Researcher: The target is a PepSY domain-containing protein from unclassified Chloroflexota, possibly a single domain of it.

Target sequence: MNRDEAIACLHQYLDDLEAVGYTALTRRVGEDQAFEMRSEIGMVYQLEVSILWDGKPGGAIRIIGSIDDGGLSAFLPLTDSRLVEPC

Starting minibinder: QQKQKESELSLILKVLLDRFARRMKRVTNLTAEQVFSIAGDFKQLLEEFKKSGGKFSKSQADSLLDVVDLFAEMGASDEEVEELKELIEELQ

Predicted starting complex, target first:
């Protein structure tokens, strides 16, 4: 797996999702989505993204994403998260 | 801040372990070398979860014990299987 490209894809997706904003994200808590992404150079990655309360419901929201190339890396994928606070 | 950081890590690791269990239930045709590698990754995640101070629900612990049973069926050693089960039970 090209780790630099995979990390960039993951970060971009998480940044875009974070930018949706707290209010919209509260309606999406509980989502757990898996999908494929194709990079510009033709690599296919598997992304899985969860939107969760980072504690008590109504507080901060945690977005947890992972990325792998569909092989054995799926068992220990590259992972990152974003914290979205109220207001 | 230390408490918040540990809480963040344990939540991430719970999600990763849940995804691990789902993937393990669908995998087929692994070589012995692949089984060893994947079991090592599983142990690494469990050890990190322990370091984070996290605890599993009964439901998640049961799901992870099912994964250990799958490793046993795929040829993991009795020593590794026992070690993993003890670790999961400790983290309930």
């Amino acid at each position: 797996m090209n780790r630099d490209e995979a990390i960039a894809c993951l970060h971009q997706y998480l940044d875009d999702l974070e930018a949706v904003g707290y209010t919209a994200l509260t309606r999406r808590v509980g989502e757990d989505q898996a999908f494929e992404m194709r990079s510009e150079i033709g690599m296919v990655y598997q992304l899985e993204v969860s939107i969760l309360w980072d504690g008590k419901p109504g507080g901060a929201i945690r977005i947890i994403g992972s990325i792998d190339d569909g092989g054995l890396s799926a068992f220990l994928p590259l992972t990152d998260s974003r914290l979205v606070e109220p207001c | 801040q230390q408490k918040q950081k540990e809480s963040e890590l344990s939540l991430i690791l719970k999600v990763l372990l849940d995804r691990f269990a789902r993937r393990m239930k669908r995998v087929t045709n692994l070589t012995a070398e692949q089984v060893f590698s994947i079991a090592g990754d599983f142990k690494q995640l469990l050890e990190e979860f322990k370091k984070s101070g996290g605890k599993f629900s009964k439901s998640q612990a049961d799901s992870l014990l099912d994964v250990v049973d799958l490793f046993a069926e795929m040829g993991a050693s009795d020593e590794e299987v026992e070690e993993l089960k003890e670790l999961i039970e400790e983290l309930q």

Modeller: The structures here are computed, so every effect on binding is a prediction rather than a measurement.

Researcher: Round 1 changes isoleucine 12 to threonine and arginine 19 to glutamine, in the binder's first helix. What happens?

Modeller: Predicted affinity is far lower, and no reliable complex emerges. In the baseline, Ile12 rests on target Ile64. Arg19 forms a salt bridge with target Glu48 and hydrogen-bonds to Ser50, Ser66 and the backbone of Glu48 and Ile64. Shorter, uncharged glutamine probably cannot sustain that network, though either substitution could contribute.

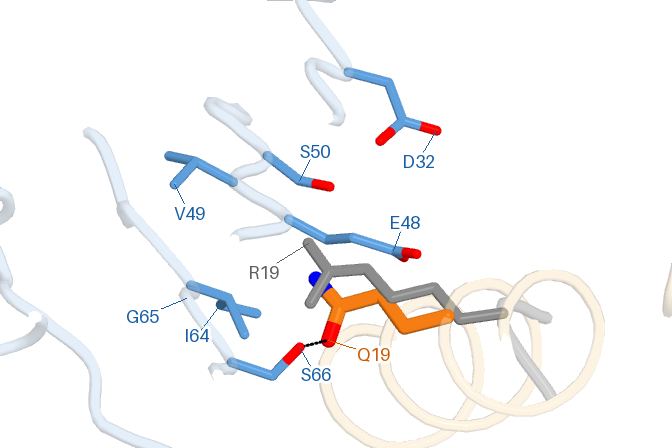
Arginine 19 to glutamine near Glu48, Ser50 and Ser66, with the old side chain gray, the new one orange and target residues blue. The close-ups each come from a single predicted structure, whose polar contacts are dashed; the description keeps to bonds found in a majority of the models.

Researcher: Round 2 tries glutamate 8 to arginine in the first helix and aspartate 41 to asparagine in the second.

Modeller: The modelled interaction gets weaker. Glu8 pairs with target Arg62 and hydrogen-bonds to Ser81. Arginine gives up both bonds and, despite pairing with target Asp54, brings positive charge beside Arg62, a plausible cost. Asn41 keeps the contact with target Leu76.

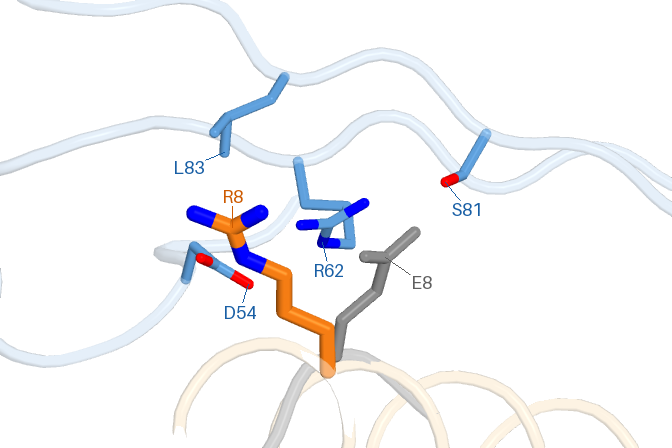
Glutamate 8 to arginine, with target Asp54, Arg62 and Ser81.

Researcher: What about round 3, arginine 23 to lysine in the first helix and isoleucine 38 to valine in the second?

Modeller: Predicted binding is improved, and this becomes the baseline. Lys23 keeps arginine's contacts with target Glu48, Ala74 and Phe75 but loses the salt bridge to Asp68, while binder Arg22 loses its own to Glu48. Val38, like isoleucine, touches target Leu72 and Phe75. These contacts don't explain the gain.

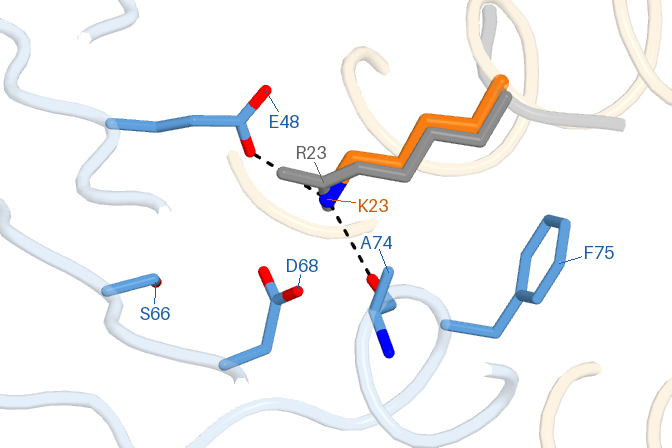
Arginine 23 to lysine, with target Glu48, Asp68, Ala74 and Phe75.

Researcher: Round 4 takes leucine 16 to methionine, in the first helix, and aspartate 41 to glutamate.

Modeller: That pair is computed to be unfavorable. The positions still touch target Thr79 and Leu76 respectively, but binder Val38 loses target Leu72 and binder Leu45 loses Leu76. Looser hydrophobic packing along the second helix may be responsible.

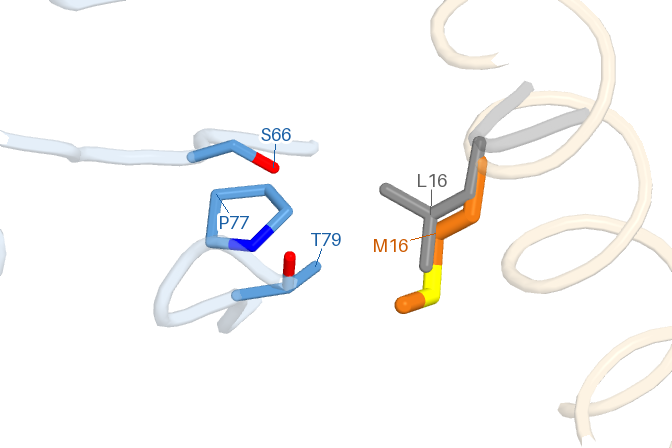
Leucine 16 to methionine, with target Ser66, Pro77 and Thr79.

Researcher: And round 5, valine 15 to tyrosine with arginine 22 to aspartate, both in the first helix?

Modeller: Predicted affinity is lower. Tyr15 keeps valine's contact with target Ile64 and reaches Ser50, but binder Arg19 loses part of its hold on Glu48, perhaps through crowding. Asp22 also forfeits arginine's salt bridge to target Asp32.

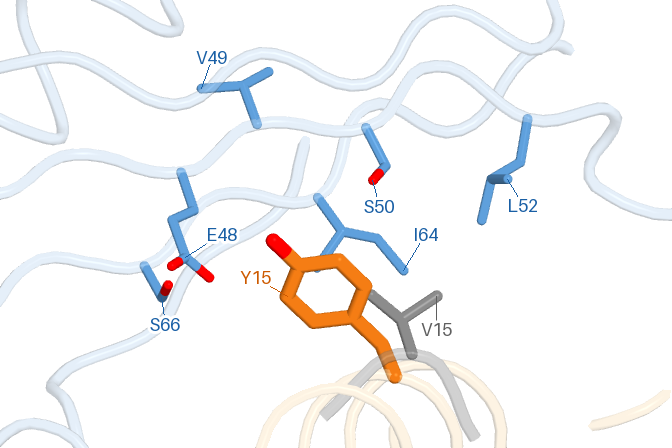
Valine 15 to tyrosine, with target Glu48, Ser50 and Ile64.

Researcher: In round 6, the first helix gets arginine 19 to tyrosine and phenylalanine 20 to leucine.

Modeller: These are predicted to be severely damaging, leaving no dependable binding position. Tyrosine cannot supply Arg19's charge to target Glu48, and leucine lacks the ring that Phe20 lays against target Phe75. Either loss could matter.

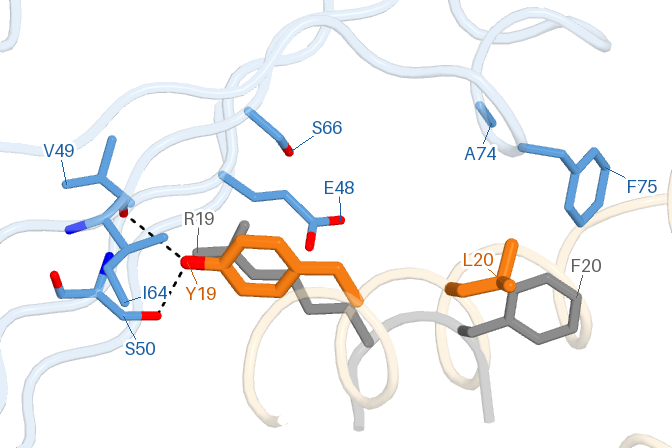
Arginine 19 to tyrosine and phenylalanine 20 to leucine, with target Glu48, Ser66 and Phe75.

Researcher: How does round 7 fare, with leucine 16 to valine and, in a binder loop, leucine 30 to methionine?

Modeller: Predicted binding is essentially unchanged, so the baseline stays. Valine still reaches target Thr79, suggesting a smaller hydrophobic side chain suffices. Leu30 only grazes target Leu72, so little is lost when methionine makes no lasting contact.

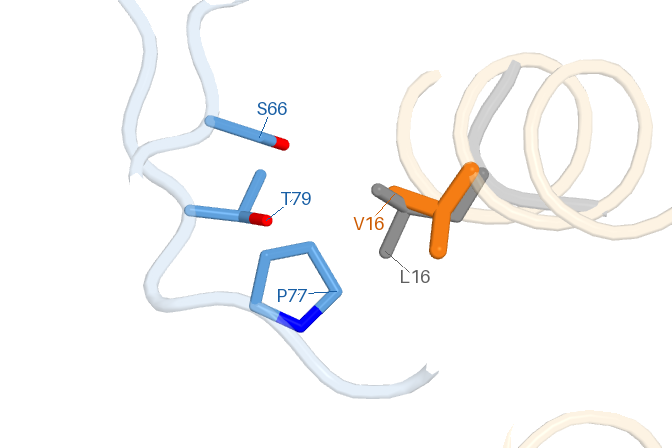
Leucine 16 to valine, with target Ser66, Pro77 and Thr79.

Researcher: Round 8 combines leucine 16 to isoleucine with arginine 19 to glutamine.

Modeller: The modelled interaction gets much weaker, with no trustworthy arrangement to inspect. Since position 16 accepts valine against target Thr79, the likelier cause is losing Arg19's network around target Glu48.

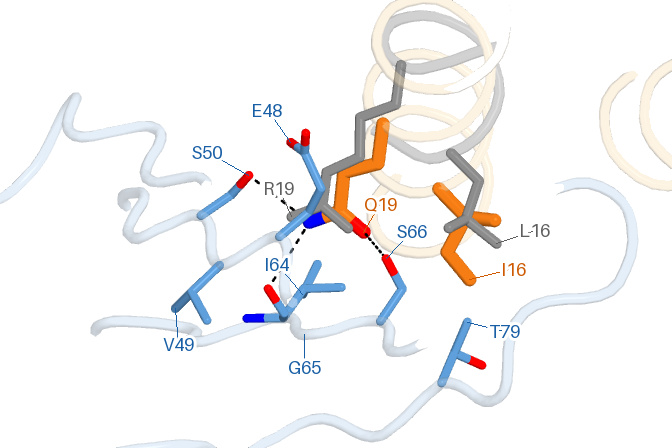
Leucine 16 to isoleucine and arginine 19 to glutamine, with target Glu48, Ser66 and Thr79.

Researcher: Round 9 has leucine 16 to alanine and phenylalanine 20 to histidine.

Modeller: Predicted binding is sharply reduced, and the binder's placement is uncertain. Alanine may be too short to reach target Thr79, and histidine is a more polar partner for target Phe75. Their effects can't be separated.

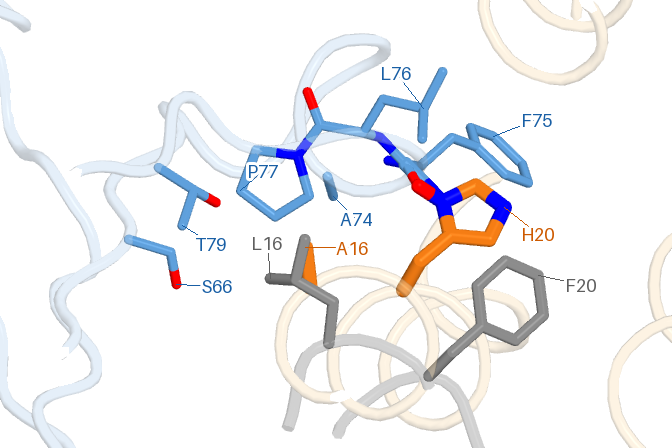
Leucine 16 to alanine and phenylalanine 20 to histidine, with target Phe75 and Thr79.

Researcher: What comes of round 10, leucine 11 to alanine in the first helix and valine 38 to glutamate?

Modeller: The combination is computed to be highly unfavorable. Leu11 lies against target Leu52 and Arg62, whereas alanine only brushes Arg62 and Ile64. Glu38 loses target Leu72 and sets a charge against Phe75. Both plausibly erode hydrophobic packing.

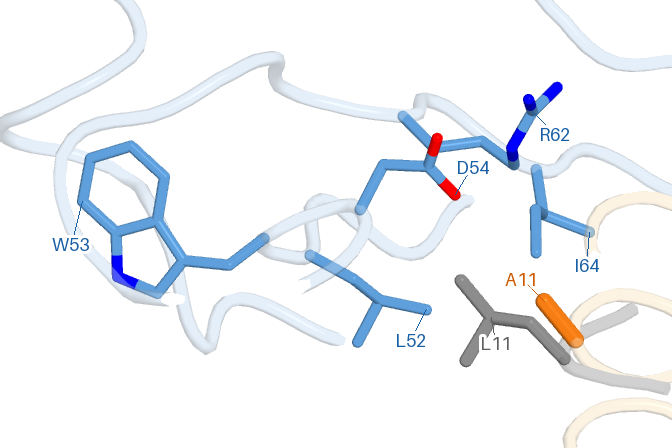
Leucine 11 to alanine, with target Leu52, Arg62 and Ile64.

Researcher: Round 11 makes neighboring substitutions, serine 10 to alanine and leucine 11 to methionine.

Modeller: They are predicted to be tolerated, with no real gain, and aren't kept. Neither residue at position 10 steadily touches the target. Met11 retains target Leu52 and trades Arg62 for Asp54, so its similar bulk seems adequate.

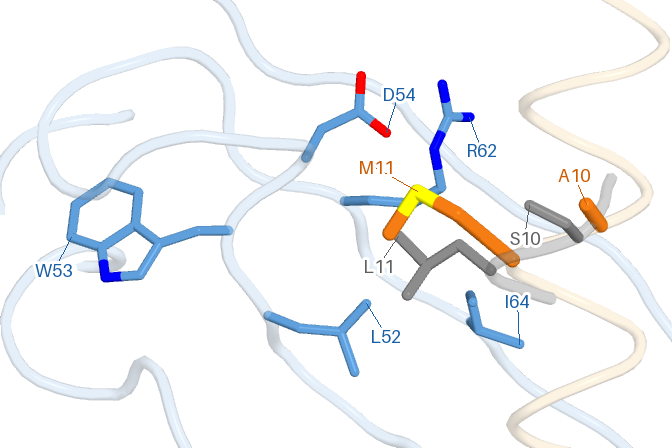
Serine 10 to alanine and leucine 11 to methionine, with target Leu52, Asp54 and Arg62.

Researcher: Round 12 tries arginine 19 to lysine and leucine 30 to glutamine.

Modeller: Predicted affinity is much lower, without a credible complex. Leu30 hardly touches the target, so suspicion falls on position 19. Lysine keeps the charge but lacks arginine's broad, flat hydrogen-bonding group, which probably matters for linking target Glu48, Ser50 and Ser66.

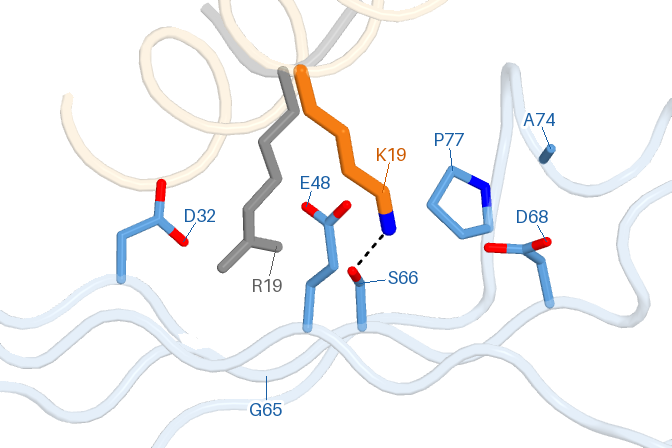
Arginine 19 to lysine, with target Glu48, Gly65 and Ser66.

Researcher: For round 13, it's leucine 30 to phenylalanine and aspartate 41 to phenylalanine.

Modeller: The pair is predicted to be advantageous and becomes the baseline. Phe30 settles against target Leu72 and Phe75. Phe41 covers both of those as well as Leu76, aspartate's only partner. Although binder Val38 loses Leu72, the rings probably bury this hydrophobic patch more fully. Neither can be credited alone.

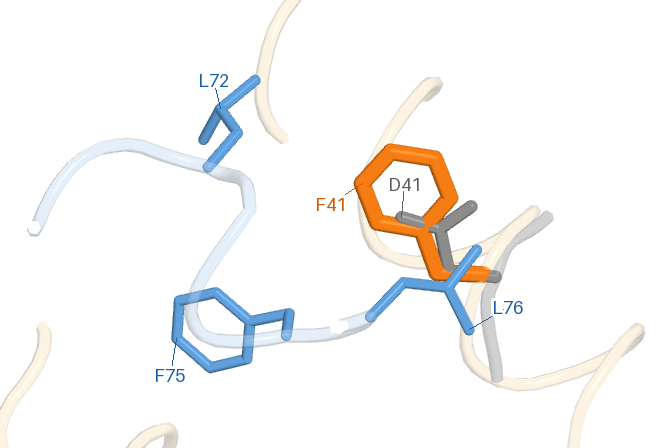
Aspartate 41 to phenylalanine, with target Leu72, Phe75 and Leu76.

Researcher: Round 14 pairs leucine 11 to methionine with glutamate 89 to glutamine, in the fourth helix.

Modeller: Predicted binding is about the same, and the baseline stands. Met11 exchanges target Leu52 and Arg62 for Asp54, apparently without cost. Position 89 has no stable target contact either way.

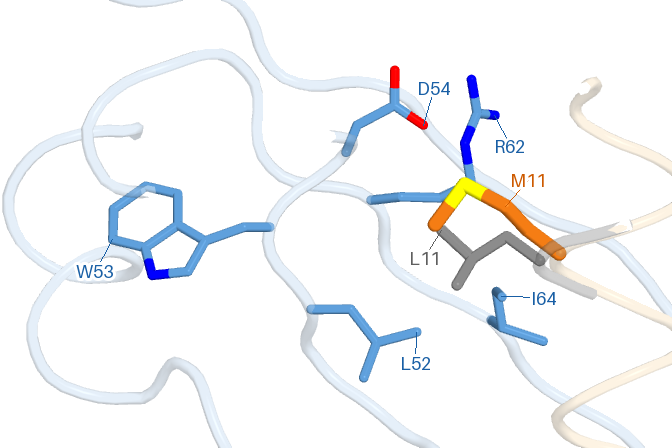
Leucine 11 to methionine, with target Leu52, Asp54 and Arg62.

Researcher: What about round 15, isoleucine 12 to leucine and, in the second helix, glutamine 34 to tyrosine?

Modeller: The modelled interaction gets weaker. Leu12 shifts from target Ile64 to Thr79, and binder Glu8 loses its hydrogen bond to Ser81. Tyr34 touches target Leu72 as glutamine does, but binder Phe30 loses that contact. Either substitution may be unsettling its neighbors.

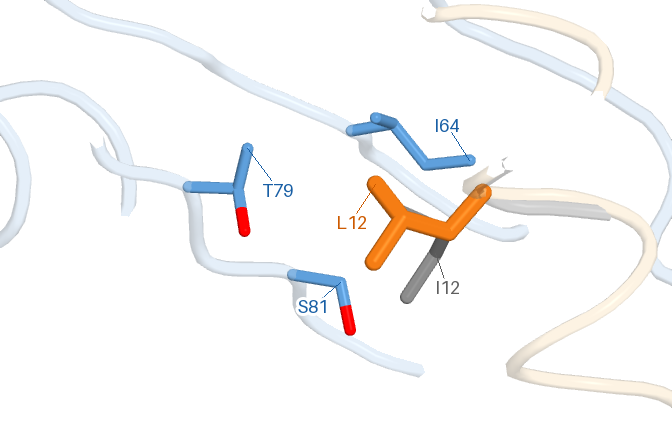
Isoleucine 12 to leucine, with target Ile64, Thr79 and Ser81.

Researcher: Round 16 brings isoleucine 12 to threonine and phenylalanine 41 to serine.

Modeller: Predicted binding is reduced. Thr12 still meets target Ile64, but Ser41 loses Leu72 and only skims Phe75 and Leu76, probably uncovering the patch. A complex still forms with Thr12, which points further toward Arg19 as the main loss in round 1.

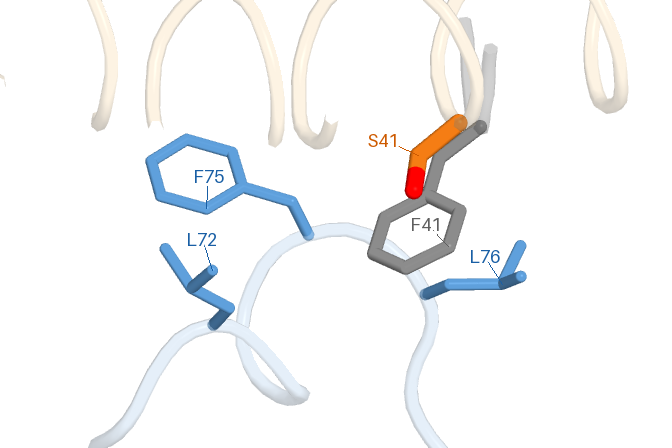
Phenylalanine 41 to serine, with target Leu72, Phe75 and Leu76.

Researcher: Which design comes out best?

Modeller: The one from round 13, carrying Lys23, Phe30, Val38 and Phe41. Its predicted affinity is far higher than the starting design's, and its interface is modelled with confidence.

Final sequence: QQKQKESELSLILKVLLDRFARKMKRVTNFTAEQVFSVAGFFKQLLEEFKKSGGKFSKSQADSLLDVVDLFAEMGASDEEVEELKELIEELQ

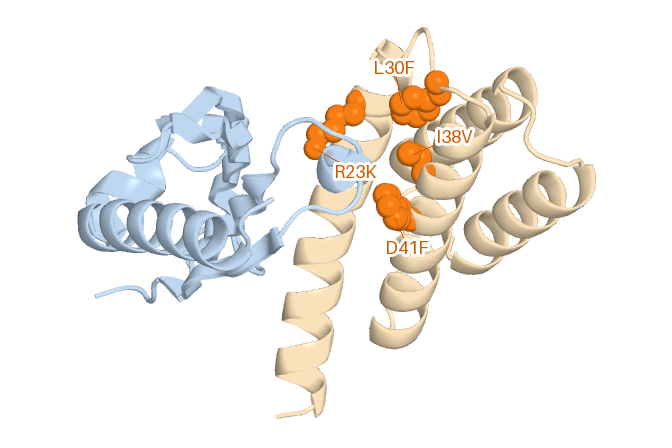
The final complex, with the target pale blue, the binder pale orange and side chains that differ from the start as orange spheres.

Researcher: So what does this target want from a binder?

Modeller: Along the target's strands, the predictions favor arginine at binder position 19, tying together Glu48, Ser50 and Ser66. Every design replacing it loses a reliable complex, though always alongside another substitution. They also favor binder Glu8 opposite target Arg62, Arg22 opposite Asp32, and Lys23 opposite Glu48. Binder positions 11, 12, 15 and 16 suit medium-sized hydrophobic side chains against target Leu52, Ile64 and Thr79, with methionine tolerated at 11 and valine at 16.

Over target Leu72, Phe75 and Leu76, the predictions favor phenylalanines at binder positions 20, 30 and 41, supported by Met24, Val38 and Leu45. On the evidence of paired substitutions, avoid charge reversals at 8 and 22, alanine at 11 and 16, a bulky ring at 15, and polar or charged replacements at 20, 38 and 41.